Mutating a minibinder against a Rieske domain

A phenylalanine, offering its aromatic ring from a loop, marks the binding site on this target, a Rieske domain-containing protein from a Gammaproteobacteria bacterium. A methionine and a proline follow it, and tyrosines, histidines and acidic residues lie nearby. The binder is a helical protein of 82 residues.

Target sequence: MSEDGFYVVTATTDLAPGDQMHVELDGEDILLCNYRGKFYAVSYYCTHAFMPLEGGYLEDGCVSCPYHGAVFSLADGSVQMPPANGGLKIFPVRVEDDTVAVSATPLNDPA

Starting binder sequence: QFYREILRILTRASKKAFFEIIDFVKNNPEKSDEEAAKVMREIINKYAGEVNEKYPDKYEEIRKLSDEELREIVRFIREQLQ

Every structure and every change in binding described here is computed, and none is measured. Each round mutates the binder, beginning from the best design so far, and is judged against that design.

1. Arg4→Gln comes out behind in the prediction and is dropped. In the binder's first helix, Arg4 rests against target Phe50. Glutamine keeps that contact, but an arginine's positive charge can interact favorably with an aromatic ring, and a neutral amide may be a poorer partner. Elsewhere, binder Tyr55 stops packing against target Glu24.

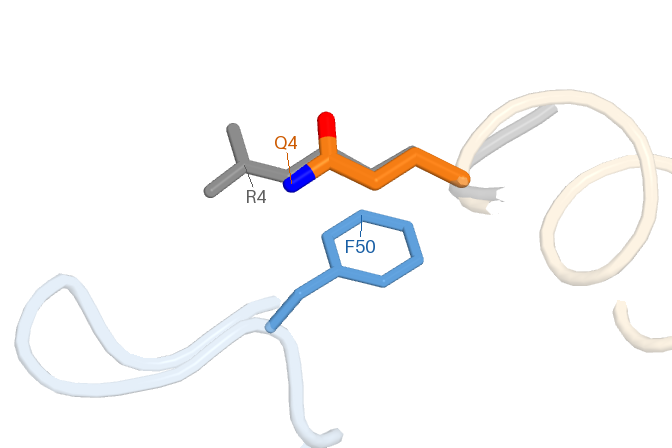
Arg4→Gln beside target Phe50, with the old side chain gray, the new one orange and target residues blue. Each close-up shows one of several predicted models, with close polar atoms joined by dashes; a bond that most other predictions lack is treated as absent in the text.

2. Phe19→Asn is predicted to destabilize the complex greatly and is discarded. Phe19, in the second helix, lies against target Pro52, and aromatic rings make good partners for proline. The variant cannot be placed reliably on the target, perhaps because a small polar side chain leaves this nonpolar surface uncovered.

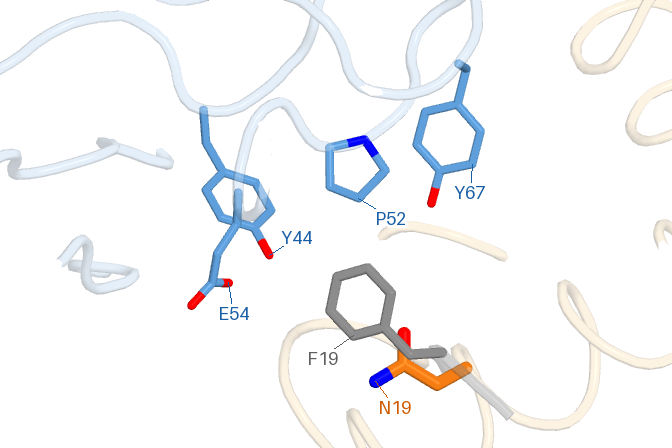
Phe19→Asn with target Tyr44, Pro52, Glu54 and Tyr67.

3. With Arg12→Lys, predicted binding is much weaker, so arginine stays. From the first helix it forms salt bridges with target Glu24 and Asp29, both in strands. Lysine preserves the charge, yet yields no dependable model of the complex. The longer reach and multiple hydrogen-bond donors of arginine probably matter as well.

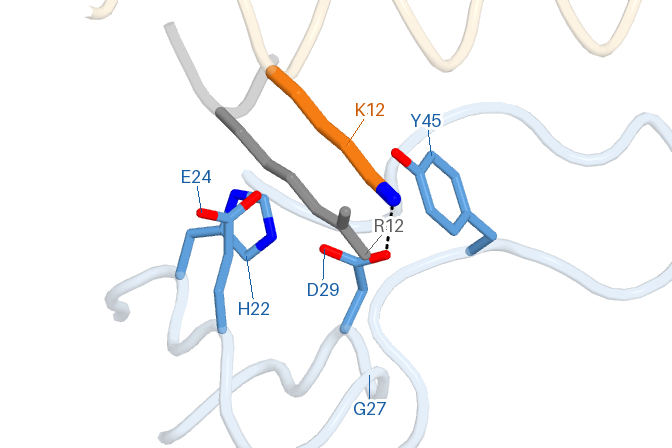
Arg12→Lys with target His22, Glu24, Gly27, Asp29 and Tyr45.

4. Arg8→Tyr falls far behind in the prediction and is not kept. Arg8, also in the first helix, pairs with target Asp29 while lying against target Phe50. Tyrosine could in principle meet the ring but cannot make the salt bridge, which may explain why the binder's position becomes uncertain.

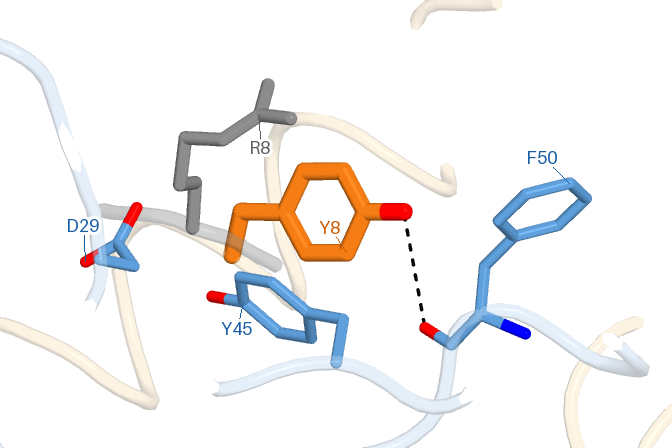
Arg8→Tyr with target Asp29, Tyr45 and Phe50.

5. Arg12→Asn/Ile22→Trp gives much weaker predicted binding, and both mutations are dropped. Asparagine removes the charge that served target Glu24 and Asp29, while tryptophan adds bulk where the second helix meets target Met51 and Tyr67. No trustworthy arrangement emerges, and either mutation could be responsible.

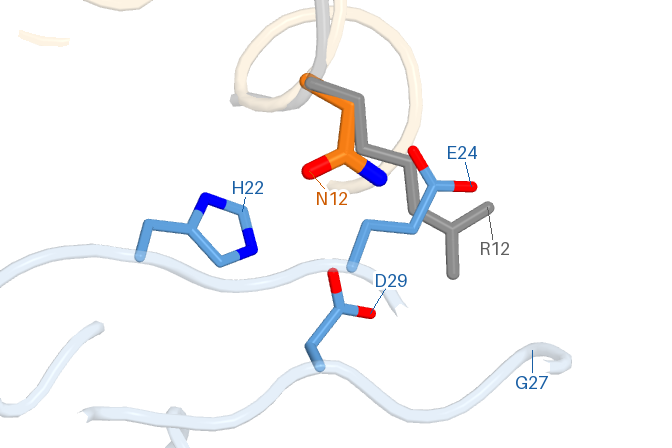
Arg12→Asn, with the variant laid onto the earlier design's pose, beside target His22, Glu24, Gly27 and Asp29.

6. Thr11→Ser is predicted to stabilize the complex and becomes part of the best design so far. This first-helix position keeps its hydrogen bond to target Tyr45 and adds one, involving the backbone, with target His22. Binder Leu7 now meets target Phe50, Phe19 reaches target Glu54, and Ile22 trades target Met51 for Pro52. Binder Arg12 loses its salt bridge and Tyr55 its hydrogen bond to target Glu24. Removing a methyl group while keeping the hydroxyl may let the helices settle more comfortably.

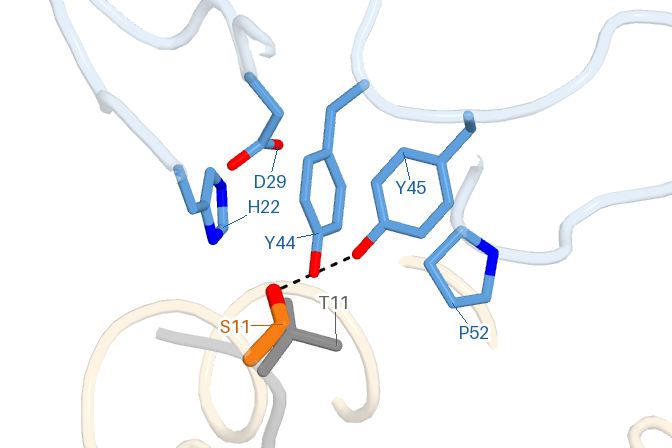
Thr11→Ser with target His22, Asp29, Tyr44, Tyr45 and Pro52.

7. Leu7→Gln weakens predicted binding and is set aside. Glutamine still touches target Phe50 from the first helix, but binder Phe76 loses that ring and Gln80 loses its hydrogen bond to the same residue's backbone. The link from binder Ser11 to target His22 also goes, although the Ile22 and Tyr55 contacts lost in round 6 return. A nonpolar side chain seems to support the cluster around target Phe50 better.

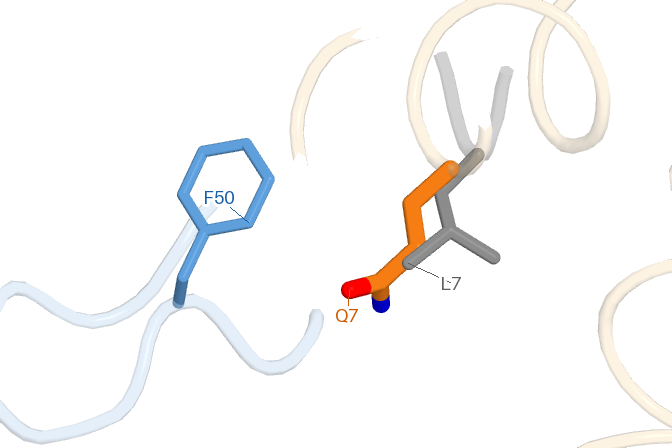
Leu7→Gln beside target Phe50.

8. Phe18→Ile comes out behind in the prediction, and phenylalanine is retained. In the second helix, Phe18 joins Phe19 against target Pro52, whereas isoleucine makes no lasting contact. Binder Ser11 also loses its hydrogen bonds to target His22 and Tyr45. Being hydrophobic appears insufficient here, probably because the shorter, branched side chain cannot reach the proline.

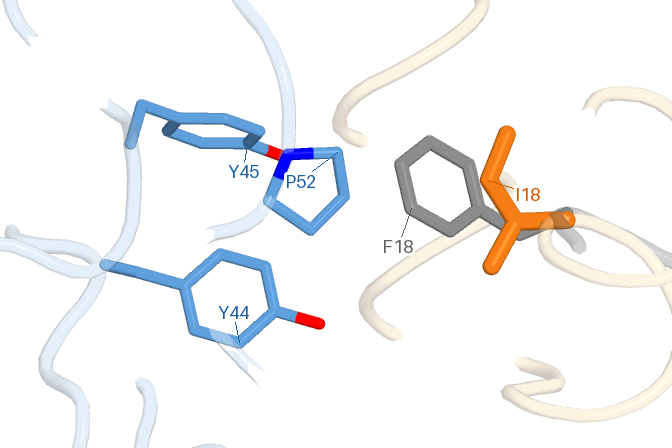
Phe18→Ile with target Tyr44, Tyr45 and Pro52.

9. With Tyr3→Glu, predicted binding is stronger, and the mutation is carried forward. Neither side chain makes a persistent contact with the target, so the contacts do not explain the gain. Glutamate near the start of a helix often favors helix formation, but that remains a conjecture here.

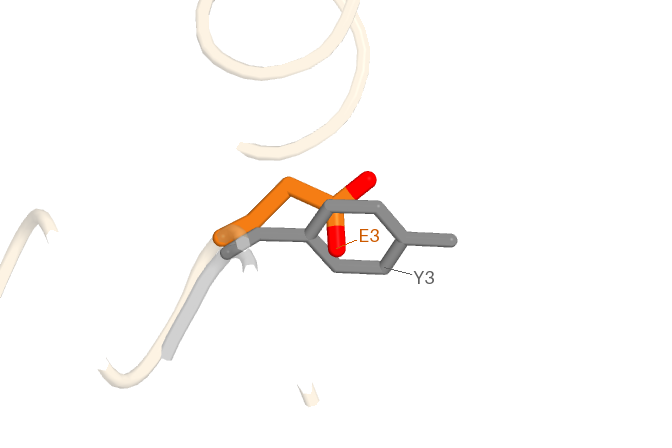
Tyr3→Glu, with no target residue close enough to be drawn.

10. Gln80→Val/Leu81→Gln is predicted to be strongly destabilizing and is discarded. In the fifth helix, Gln80 hydrogen-bonds to the backbone of target Phe50 and touches Phe50 and Met51. Leu81 lies against target Met51 and Tyr67, with a backbone hydrogen bond to target His68. The variant has no reliable bound structure. Valine lacks the amide and glutamine makes a nonpolar contact polar, but their effects cannot be separated.

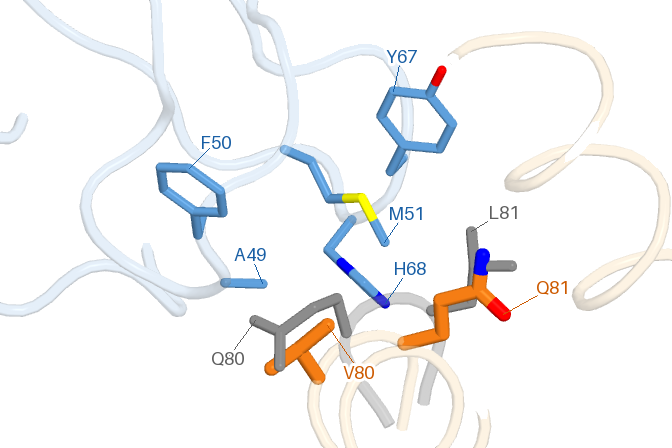
Gln80→Val/Leu81→Gln with target Ala49, Phe50, Met51, Tyr67 and His68.

11. Arg4→Tyr lands far behind in the prediction and is dropped. An aromatic ring might seem a natural neighbor for target Phe50, yet the binder no longer takes up a well-defined position. Taken with round 1, this suggests that the contact benefits from a long, flexible cation, with a rigid ring tolerated less well than glutamine.

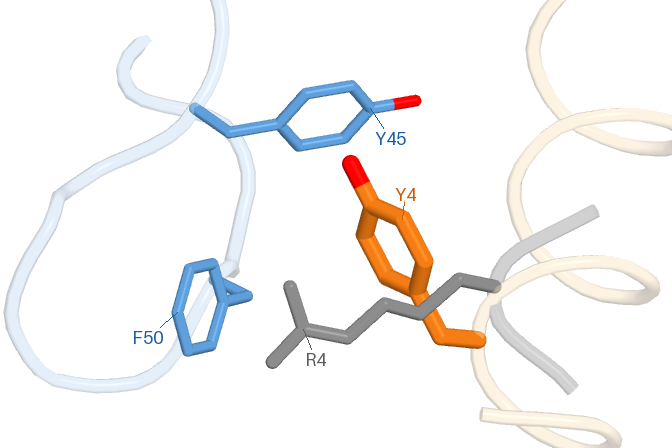
Arg4→Tyr with target Tyr45 and Phe50.

12. Predicted binding is much weaker with Arg12→Leu, which is not kept. In the best design so far, Arg12 touches target Glu24, hydrogen-bonds to the backbone of target Gly27 and pairs with target Asp29. Leucine offers only nonpolar contact, with target His22 and Glu24. Binder Arg8 gains a salt bridge to target Glu24 but leaves Phe50. As with lysine, the loss of arginine's particular polar network is the likely cost.

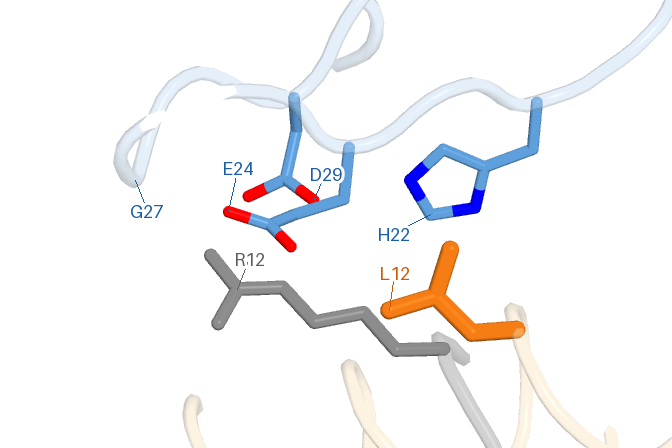
Arg12→Leu with target His22, Glu24, Gly27 and Asp29.

13. Arg4→Ile/Ile22→Glu is predicted to destabilize the complex severely, and neither mutation is retained. One removes the cation beside target Phe50, and the other puts a negative charge where isoleucine lay against target Pro52 and Tyr67. Both are plausible liabilities, but the bound structure is too uncertain to show which matters more.

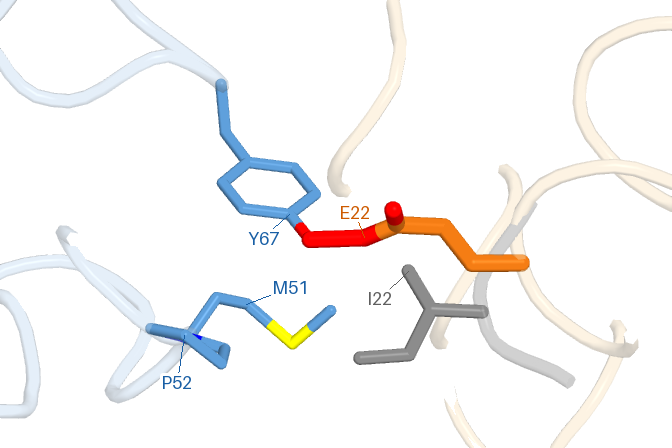
Ile22→Glu with target Met51, Pro52 and Tyr67.

14. Gln1→Ser leaves predicted binding about level and is not adopted. The binder's first residue lies outside the helix and has no sustained contact with the target in either form, so exchanging one small polar group for another has little to disturb.

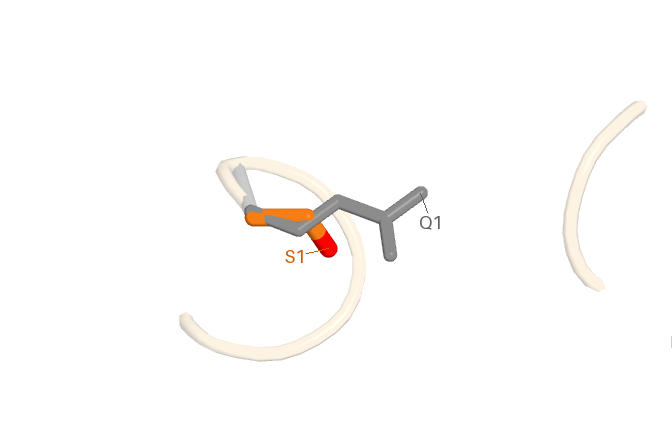
Gln1→Ser, with no target residue near enough to be drawn.

15. Phe76→Trp comes out far behind in the prediction and is discarded. Phe76 sits against target Phe50 from the fifth helix, while the larger tryptophan only grazes target Ala49 and Phe50. Binder Leu7 loses target Phe50 and Ile22 loses target Pro52, although Lys15 gains contact with target His22 and Arg12 regains its salt bridge to target Glu24. The extra bulk probably disrupts the fit around the target's ring.

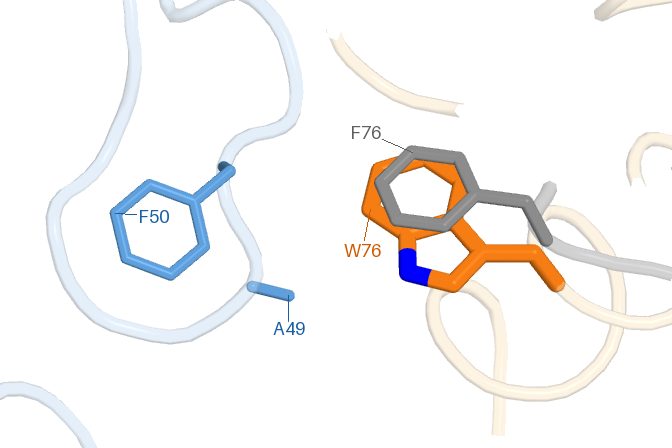
Phe76→Trp with target Ala49 and Phe50.

16. Leu7→Thr/Phe18→Met makes predicted binding much weaker and is dropped. It alters both the leucine beside target Phe50 and a ring against target Pro52, and no credible complex results. Each position suffered from a different substitution in rounds 7 and 8, so both may contribute, though neither mutation is tested alone.

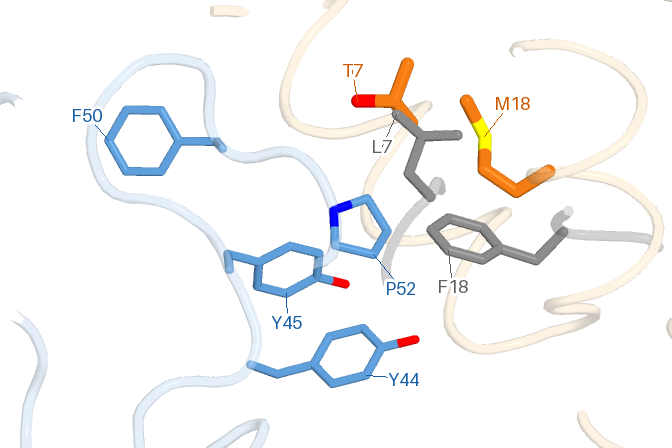
Leu7→Thr/Phe18→Met with target Tyr44, Tyr45, Phe50 and Pro52.

17. Gln82→Arg makes no real difference in the prediction, and glutamine stays. The binder's terminal residue keeps its backbone hydrogen bond with target His68, and binder Ile22 picks up target Met51. A bond made through the main chain would be expected to survive a change of side chain.

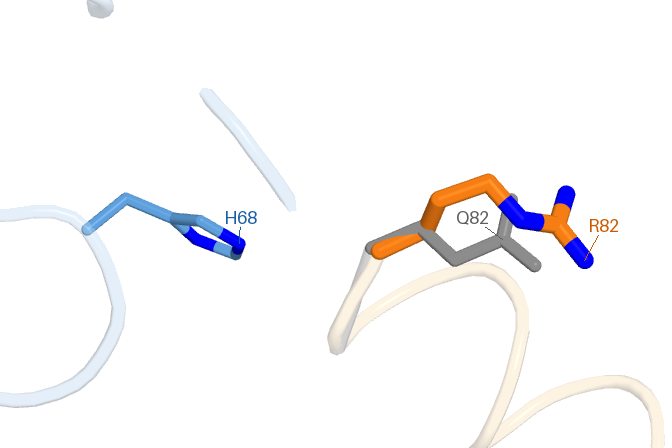
Gln82→Arg beside target His68.

18. Phe19→Tyr runs about even in the prediction and is not carried forward. The ring stays against target Pro52, and the new hydroxyl allows hydrogen bonds to target Tyr44 and Glu54. Binder Lys15 gains target His22, but Ser11 loses it and Ile22 leaves target Pro52. These changes may cancel. Together with round 2, the result points to the ring as the important feature.

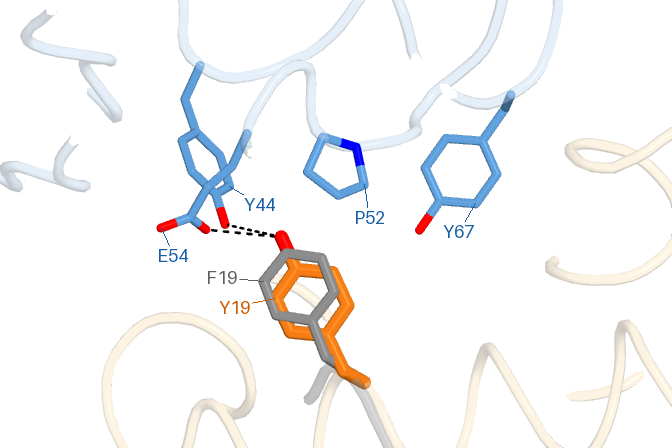
Phe19→Tyr with target Tyr44, Pro52, Glu54 and Tyr67.

19. Ser14→Asn/Ile77→Leu comes out ahead in the prediction, and both mutations are kept. Position 14, in the loop between the first two helices, has no stable target contact before or after. Position 77, in the fifth helix, only brushes target Met51 with either side chain. Binder Lys15, however, now lies against and hydrogen-bonds to target His22, and Ile22 regains target Met51. The benefit seems indirect and cannot be assigned to either mutation alone.

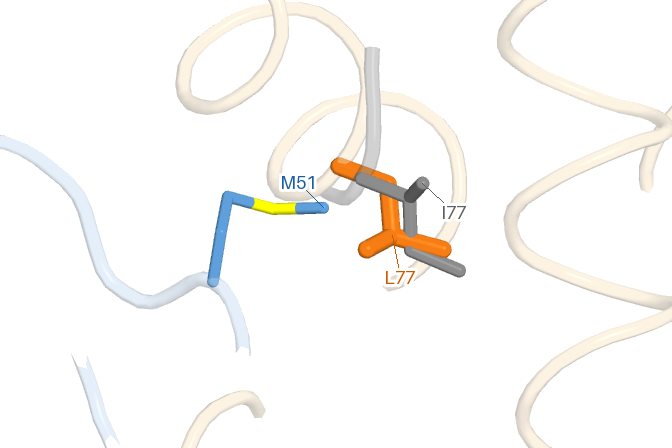
Ile77→Leu beside target Met51.

The best design overall is that of round 19, carrying Tyr3→Glu/Thr11→Ser/Ser14→Asn/Ile77→Leu. Its predicted binding is much stronger than that of the starting design, and its interface is modelled with confidence.

Final binder sequence: QFEREILRILSRANKKAFFEIIDFVKNNPEKSDEEAAKVMREIINKYAGEVNEKYPDKYEEIRKLSDEELREIVRFLREQLQ

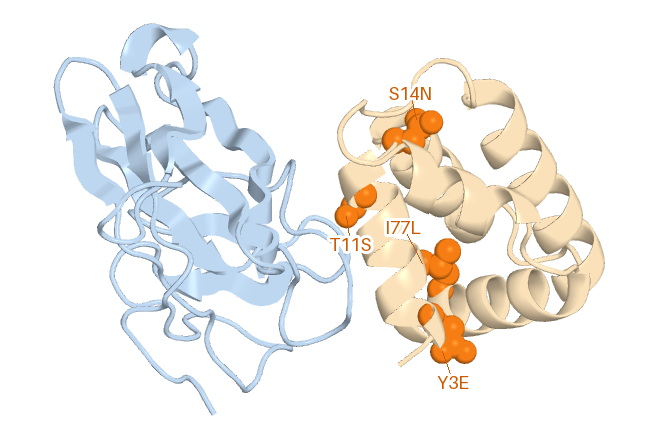
The whole final complex, with the target pale blue, the binder pale orange and the side chains that differ from the start as orange spheres.

The predictions favor a binder that surrounds target Phe50 with closely fitted side chains: arginines at positions 4 and 8, leucine at 7 and phenylalanine at 76, with Gln80 hydrogen-bonding to the target's backbone. At target Pro52 they favor aromatic rings, phenylalanine at binder position 18 and either phenylalanine or tyrosine at 19. Binder Ile22 and Leu81 extend this nonpolar surface over target Met51 and Tyr67, though they were changed only alongside other mutations and their individual importance is less certain.

The target's acidic residues are met by positive charges. Arginine is favored at binder positions 8 and 12, facing target Asp29, and in the final model binder Lys15 pairs with target Glu54 and binder Lys54 with target Glu24. At position 11, serine is preferred to threonine beside target Tyr45.

The predictions argue against replacing the interface arginines, even with lysine at 12, and against glutamine at 7, loss of the ring at 18 or 19, and tryptophan at 76. The binder's terminal residues tolerate the changes tried. The modelled gains come from one conservative trim within the interface and from positions that make little or no contact with the target, with the main anchoring side chains left in place.